Q: The target is an SgcJ/EcaC family oxidoreductase, with this sequence: MKKNILLLLFSIAIVLGTYAQDTATIEKQKQEIESLIDQYAQAREKRDTVLLKSILTPDIDQLVSSGEWRDGVQASVQGMLRSSSSNPGDRILTVDKIRFIGSEAAIVDARYEIKNTDGTTRKMWSTFIVIAEAGAWKITAIRNMRPSEYS

The starting design is an 86-residue minibinder: MIRLRDGSTMSFLKIKEDGVEWWKLVVSLPDTVTFVKIPAEVFEGDSLLEIVEFFKKVFKEYFPDLSEEENKILDRLFEKLEKKVS

Predicted starting complex, target first:
Amino acid sequence: MKKNILLLLFSIAIVLGTYAQDTATIEKQKQEIESLIDQYAQAREKRDTVLLKSILTPDIDQLVSSGEWRDGVQASVQGMLRSSSSNPGDRILTVDKIRFIGSEAAIVDARYEIKNTDGTTRKMWSTFIVIAEAGAWKITAIRNMRPSEYS
Amino acid sequence: MIRLRDGSTMSFLKIKEDGVEWWKLVVSLPDTVTFVKIPAEVFEGDSLLEIVEFFKKVFKEYFPDLSEEENKILDRLFEKLEKKVS
Repeated sequence: MKKNILLLLFSIAIVLGTYAQDTATIEKQKQEIESLIDQYAQAREKRDTVLLKSILTPDIDQLVSSGEWRDGVQASVQGMLRSSSSNPGDRILTVDKIRFIGSEAAIVDARYEIKNTDGTTRKMWSTFIVIAEAGAWKITAIRNMRPSEYS
Repeated sequence: MIRLRDGSTMSFLKIKEDGVEWWKLVVSLPDTVTFVKIPAEVFEGDSLLEIVEFFKKVFKEYFPDLSEEENKILDRLFEKLEKKVS
């Protein structure tokens, strides 16, 4: 029913196309980085420690929204296992920005919106630092933030 | 992201560009990288699977000239994406 209404409006703003060769390479790198962030979210959701270890550098550090530091892969794994059991439900990841720093590093800003079972929404902003190592992008730093009510 | 053995990929996620939140599908085939993006507000209330099915219809309608091999790759990519979001 909702799709029929959208078709009747004829005003759906659909943008599509094929990337030129110059931009196709950059877009493939963006795809790889976006996939990396999605794999991180997937590992948390499924408590997949093997996947999590495969996408982090050994020297990863993470500052969570409480102010706690988690240094190293083992601390990241333990933190994931402790926290992931309390976040069921619909998660929407939005990638706000990817900013390349040279050819082998990038800053990724993303937001999670989680709809709780009582209908309320909680939000977390995350910044990831990612680096290219041996032909693969990996996460080397994570900074989690809770948005303030004051703007 | 879905990745096939031949290196073809499909990504589907929400992004922000030019002040607008979009759902964006990017399909990387051996020789081309194509995309579809639609403002996320179009899909208020839809499940992820419903959104993916709409993107599949749009992609097939607007990129009809794919080779038989490219269509097989595309079908495999969408099948895996549909499973992931189900």

Where does it sit on the target?

A: Binder strand 4 pairs with the target strand running from V15 to Y19, and binder strand 2 makes backbone hydrogen bonds with target V95. The binder also lies against a target helix carrying E27, Q31, E34 and D38. All structures, and all verdicts on whether a change strengthens, weakens or maintains binding, are computed rather than measured.

Q: Taking the starting design as the reference, what does L48→K do?

A: Binder L48, in helix 1, has no consistent contact with the target. The replacement is computed to be unfavorable. The design cannot be placed reliably on the target, so there are no contacts to explain why.

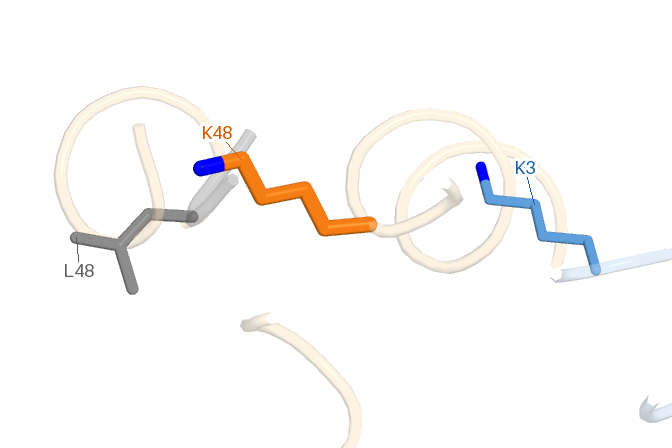
L48→K is overlaid on the earlier pose near target K3, with the old side chain gray, the new one orange and target residues blue. The close-ups each come from a single predicted structure, whose polar contacts are dashed; the text follows the consensus of the predictions, so the two can differ.

Q: What about V33→R, in strand 4?

A: Binder V33 pairs its backbone with target Y19 and rests against Y19, A24 and K28. The calculation disfavors arginine and yields no dependable arrangement. A long, charged side chain may fit poorly where a compact hydrophobic one sits, especially beside a target lysine.

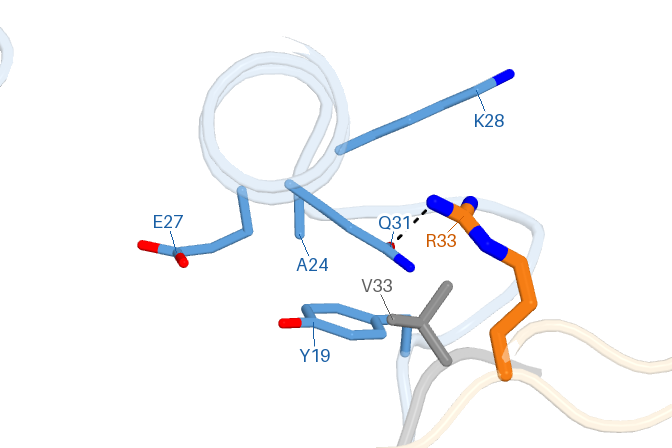
V33→R is shown with target Y19, A24, E27, K28 and Q31.

Q: And R3→Q, in strand 1?

A: Binder R3 forms a salt bridge with target E32. The replacement is strongly favored by the calculation, and this design becomes the reference. Glutamine only grazes target Q39, but the binder shifts. Its M1 leaves target Q31 and S35, settles against Q39 and makes backbone hydrogen bonds to D38 and Q42, while binder T9 loses its hydrogen bond to target Q31. Arginine may have been holding the binder in a poorer position.

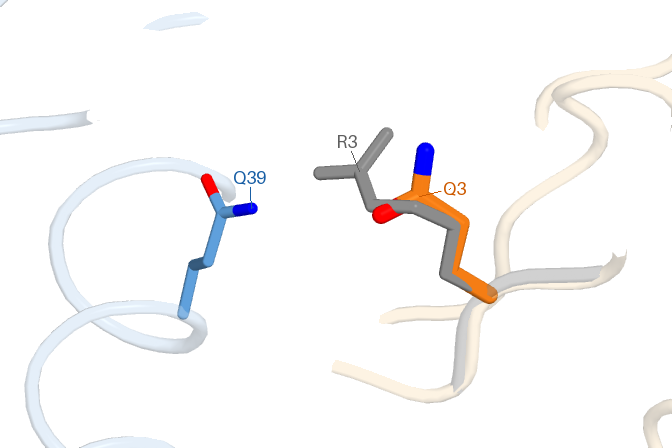
R3→Q is shown near target Q39, with the old binder laid onto the new pose.

Q: How does V36→Q fare?

A: Binder V36, in strand 4, lightly brushes target I14, V15 and L16. Glutamine is computed to be strongly unfavorable, and the binder's placement becomes uncertain. Valine probably suits both the strand conformation and these hydrophobic neighbors better than a polar amide does.

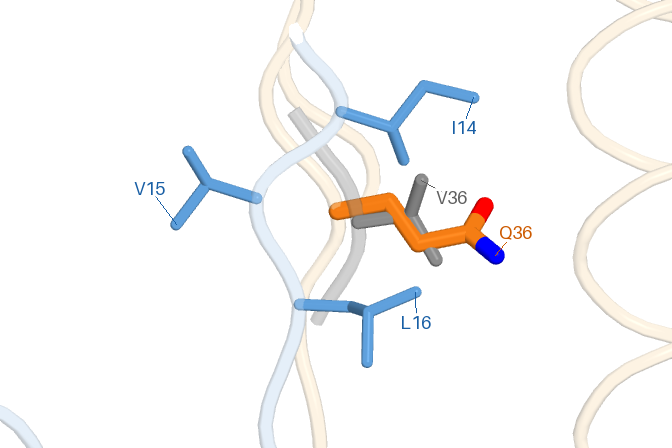
V36→Q is overlaid on the earlier pose beside target I14, V15 and L16.

Q: What happens with K14→Y, in strand 2?

A: Binder K14 lies against target I92 and T94 and pairs its backbone with V95. The calculation strongly disfavors tyrosine. No reliable complex emerges, so it is only a guess that a rigid ring cannot fit where flexible lysine does.

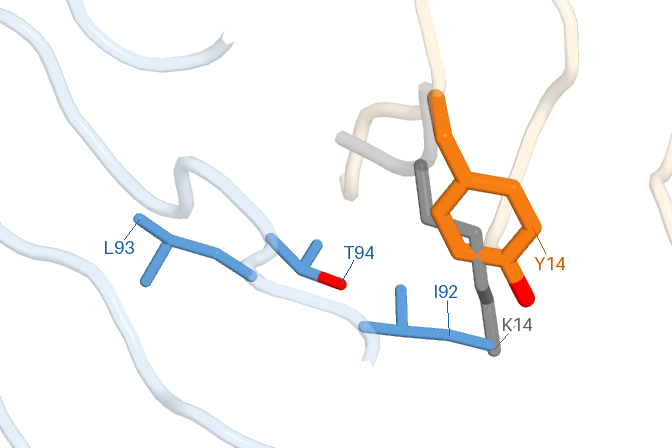
K14→Y is shown with target I92, L93 and T94.

Q: And K84→R, in helix 2?

A: In the reference, binder K84 only just reaches target Q42 and E45. Arginine is computed to be favorable and joins R3→Q in the new reference. It forms a salt bridge with target D38 and rests on Q42, although binder S11 loses its hydrogen bond to target D38. The broad guanidinium group seems better able to engage this acidic stretch of helix.

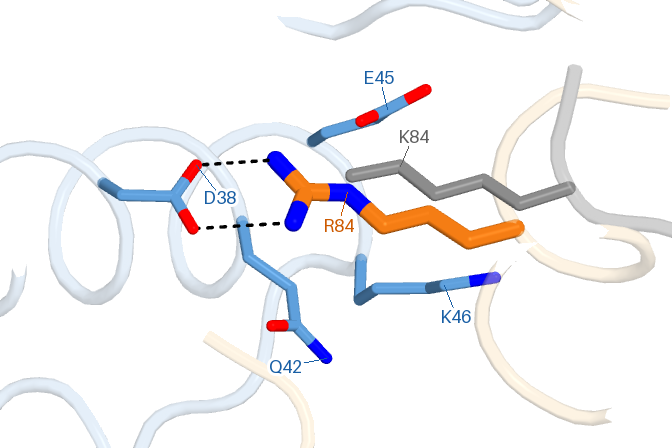
K84→R is shown with target D38, Q42, E45 and K46.

Q: What does the same exchange do in strand 3, as K24→R?

A: Binder K24 forms salt bridges with target E27 and E34 and lies against Q31 and E34. Here arginine is strongly disfavored by the calculation. It keeps only the bridge to E34, and binder S11 loses its hold on target S35 and D38. Binder T34 and F63 gain contacts with target T18 and G17, respectively, apparently without compensating. Since the charge is unchanged, side-chain shape probably matters.

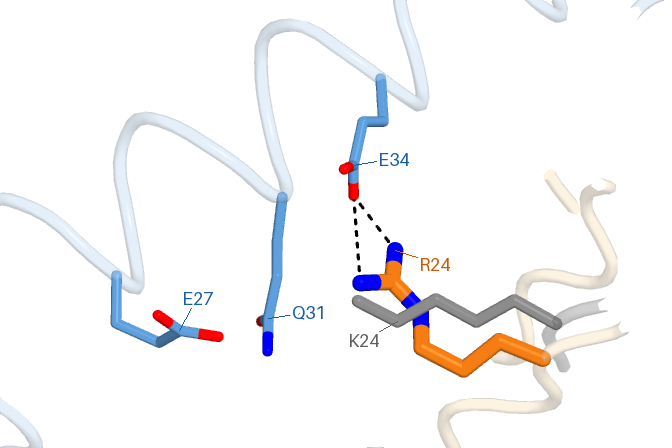
K24→R is shown with target E27, Q31 and E34.

Q: What about V26→I, along the same strand?

A: Binder V26 sits against target Q31. The calculation favors isoleucine, which is carried into the reference. It keeps that contact, and binder K24 gains a hydrogen bond to target Q31. The extra carbon may fill the space more snugly and help position the glutamine.

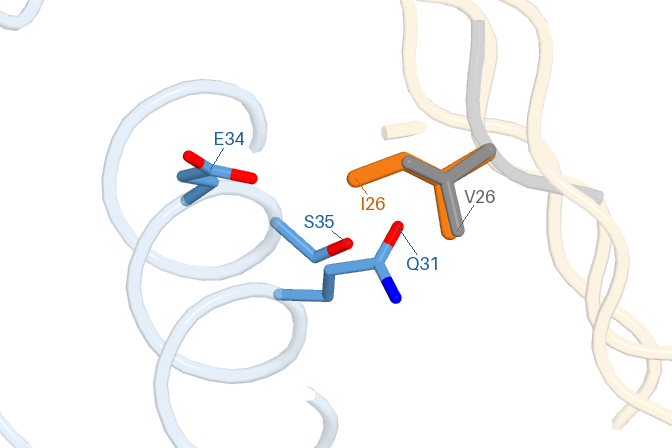
V26→I is shown with target Q31, E34 and S35.

Q: Back in strand 1, what does Q3→T do?

A: Binder Q3 has only a glancing contact with target Q39. The replacement is computed to be neutral, so the reference stays. Threonine makes no lasting target contact, suggesting that the glutamine's own contact contributes little.

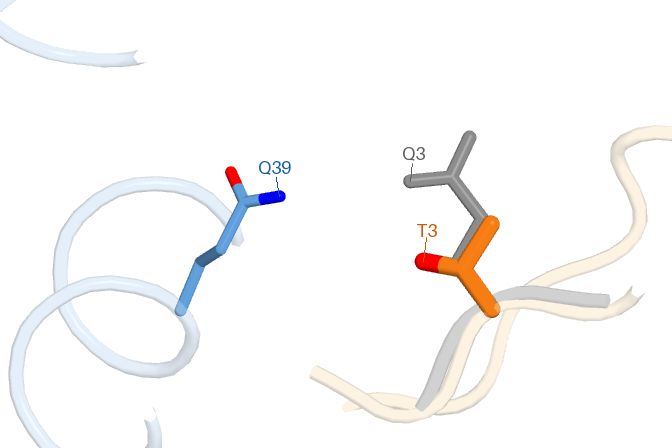
Q3→T is shown with target Q39.

Q: And E44→R?

A: Binder E44 is in a loop and has no regular partner on the target. The calculation finds little difference, and glutamate stays. Arginine finds no partner either, which probably explains why reversing the charge is tolerated.

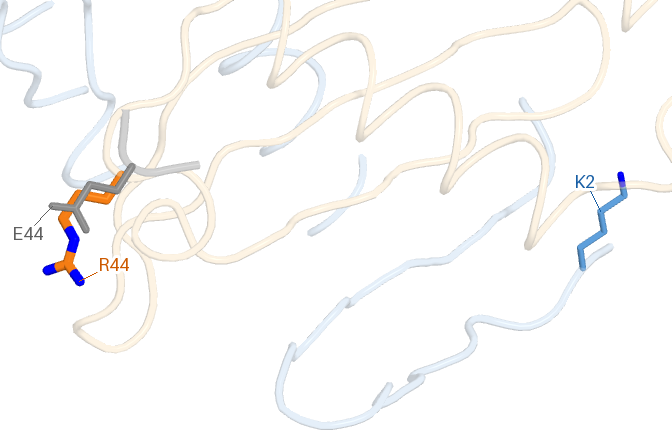
E44→R is shown with target K2.

Q: How does Q3→E compare with the reference?

A: Again the starting point is binder Q3 brushing target Q39. The computed result is about even, and glutamine is retained. Glutamate touches Q39 just as lightly. With glutamine, threonine and glutamate performing alike, the earlier gain likely comes from removing arginine.

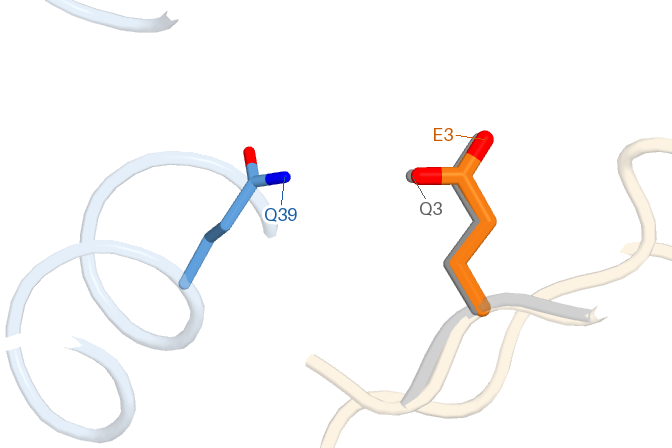
Q3→E is shown with target Q39.

Q: What about V42→T?

A: Binder V42, in a loop, now just grazes target K3. The replacement is neither favored nor disfavored, and it is not kept. Threonine rests against target I12, but its similar size and shape may leave little net change.

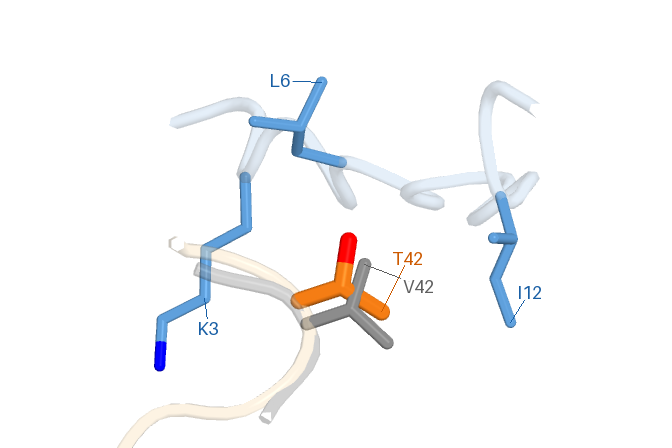
V42→T is shown with target K3, L6 and I12.

Q: And S86→T, at the binder's C-terminus?

A: Binder S86 makes marginal contact with target P88. The design is computed to be about level with the reference, which stands. Threonine has no persistent target contact. Binder R84 trades its salt bridge with target E45 for a hydrogen bond to Q42, changes that may roughly cancel.

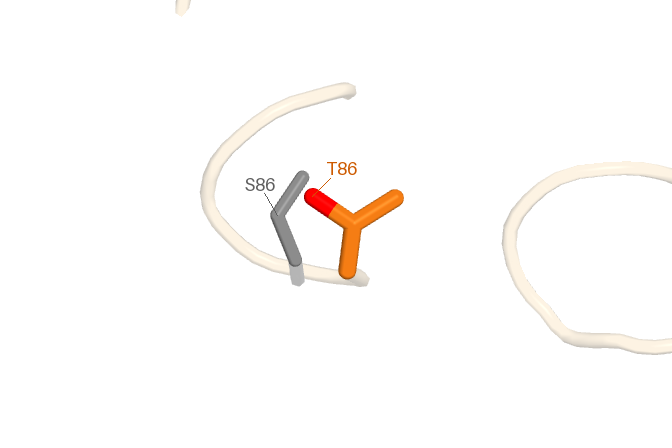
S86→T is shown with no target residue close enough to draw.

Q: What does E21→W do, in strand 3?

A: Binder E21 forms a salt bridge with target R111. Tryptophan is computed to be strongly unfavorable. It lies against target T94 and R111 but cannot pair charges. The hydrogen bond from binder K24 to target Q31 also goes, as does the bridge from binder R84 to target E45. Added packing seems a poor substitute for these polar interactions.

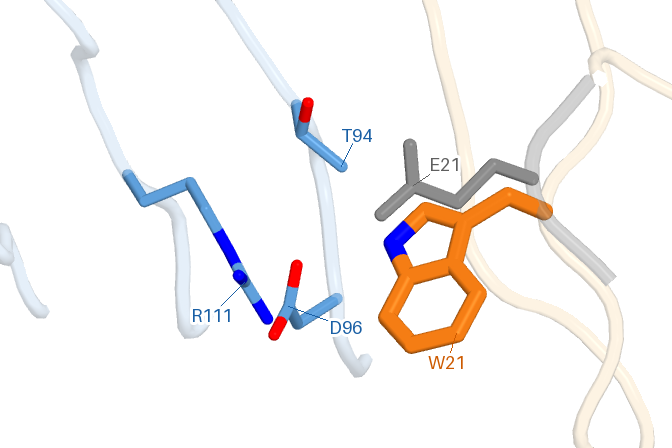
E21→W is shown with target T94, D96 and R111.

Q: How about L13→V, in strand 2?

A: Binder L13 nestles against target E34 and D38. The calculation strongly disfavors valine and gives no trustworthy placement. Even charged residues offer carbon surfaces to pack against, and valine may be too short to reach them.

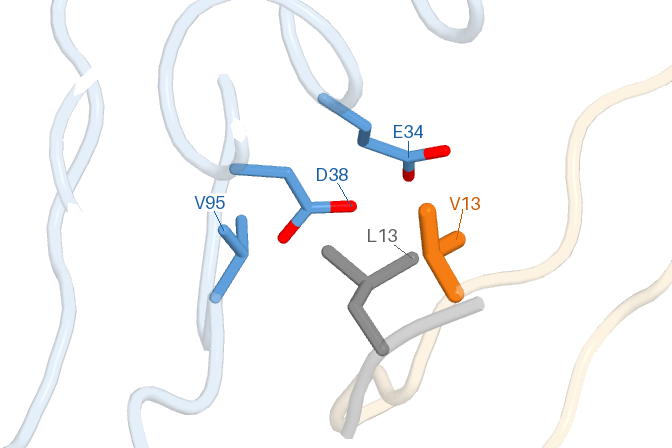
L13→V is shown with target E34, D38 and V95.

Q: And F54→H, in helix 1?

A: Binder F54 makes no sustained target contact. Histidine is computed to be neutral, leaving the reference unchanged. It does not engage the target either, so this position probably contributes little to the interface.

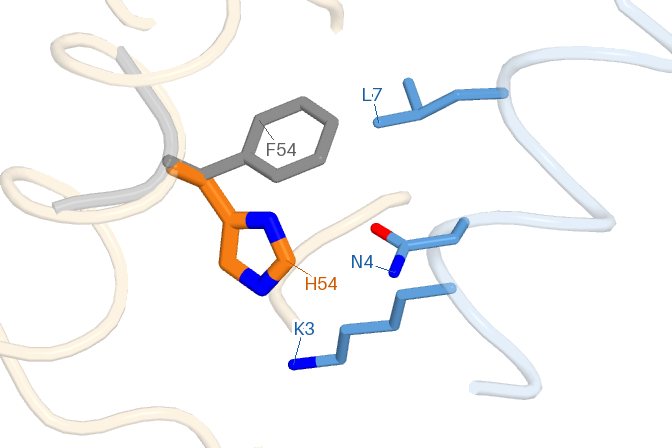
F54→H is shown with target K3, N4 and L7.

Q: What happens with R84→E?

A: In the reference, binder R84 forms salt bridges with target D38 and E45 and leans on Q42. Glutamate is computed to be strongly unfavorable, and the binder has no well-defined position. Repulsion from those target acids is the likely cause, consistent with both lysine and arginine being accommodated here.

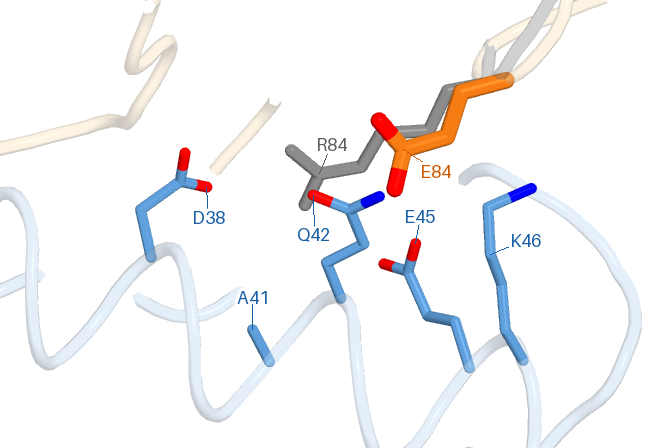
R84→E is overlaid on the earlier pose beside target D38, A41, Q42, E45 and K46.

Q: What about E21→L?

A: Binder E21 is the charge partner of target R111. Leucine is disfavored by the calculation, though less than tryptophan. It only skims target T94 and R111. Binder K24 loses its hydrogen bond to target Q31, and binder R84 loses its salt bridges while gaining a hydrogen bond to target Q42. Both replacements at position 21 suggest that the negative charge helps seat the wider interface.

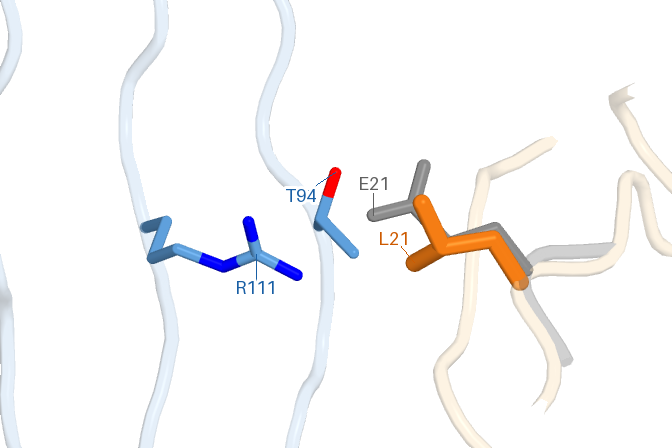
E21→L is shown with target T94 and R111.

Q: And K14→V?

A: Binder K14 still rests on target I92 and T94, with its backbone bonded to V95. Valine is computed to be unfavorable. It preserves those contacts, so they do not explain the result, although binder R84 loses its bridge to target D38. With tyrosine also disfavored, lysine's flexibility or charge may matter.

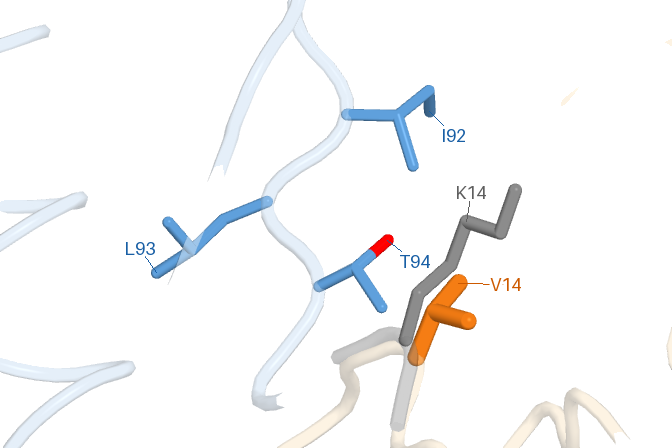
K14→V is shown with target I92, L93 and T94.

Q: Which design comes out best overall?

A: It is R3→Q + V26→I + K84→R, which the calculation strongly favors over the start and whose interface is predicted with confidence. Its sequence is: MIQLRDGSTMSFLKIKEDGVEWWKLIVSLPDTVTFVKIPAEVFEGDSLLEIVEFFKKVFKEYFPDLSEEENKILDRLFEKLEKRVS

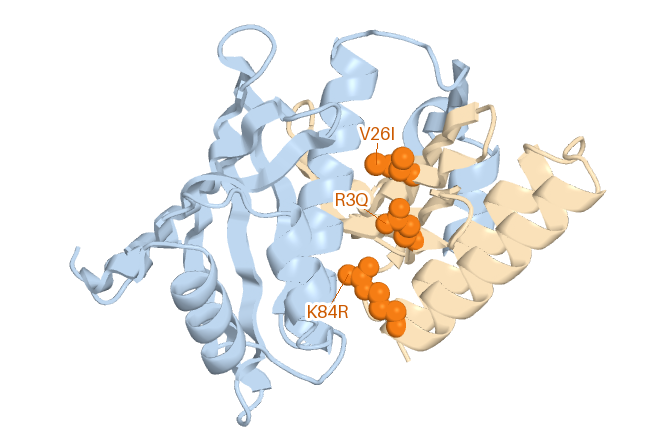
The whole final complex is shown with the target pale blue, the binder pale orange and the side chains of R3→Q + V26→I + K84→R as orange spheres.

Q: What does this target want from a binder?

A: The predictions favor backbone pairing along two target strands: binder V33, F35 and K37 with target Y19, G17 and V15, and binder K14 and K16 with target V95. Compact, hydrophobic valines suit binder positions 33 and 36, and lysine suits position 14.

Against the target helix, they favor isoleucine at binder position 26 beside target Q31, leucine at 13 against target E34 and D38, lysine at 24 for target E34, and arginine at 84 for target D38 and E45. Opposite target R111, they favor glutamate at binder position 21.

They argue against arginine at binder positions 3, 24 and 33, glutamine at 36, an acid at 84, a shorter side chain at 13, tyrosine or valine at 14, and hydrophobic residues at 21. Lysine is also disfavored at 48, where the final design's leucine lies against target P88, G89 and I92. Binder positions 42, 44, 54 and 86 tolerate the replacements tried, with no predicted gain in binding.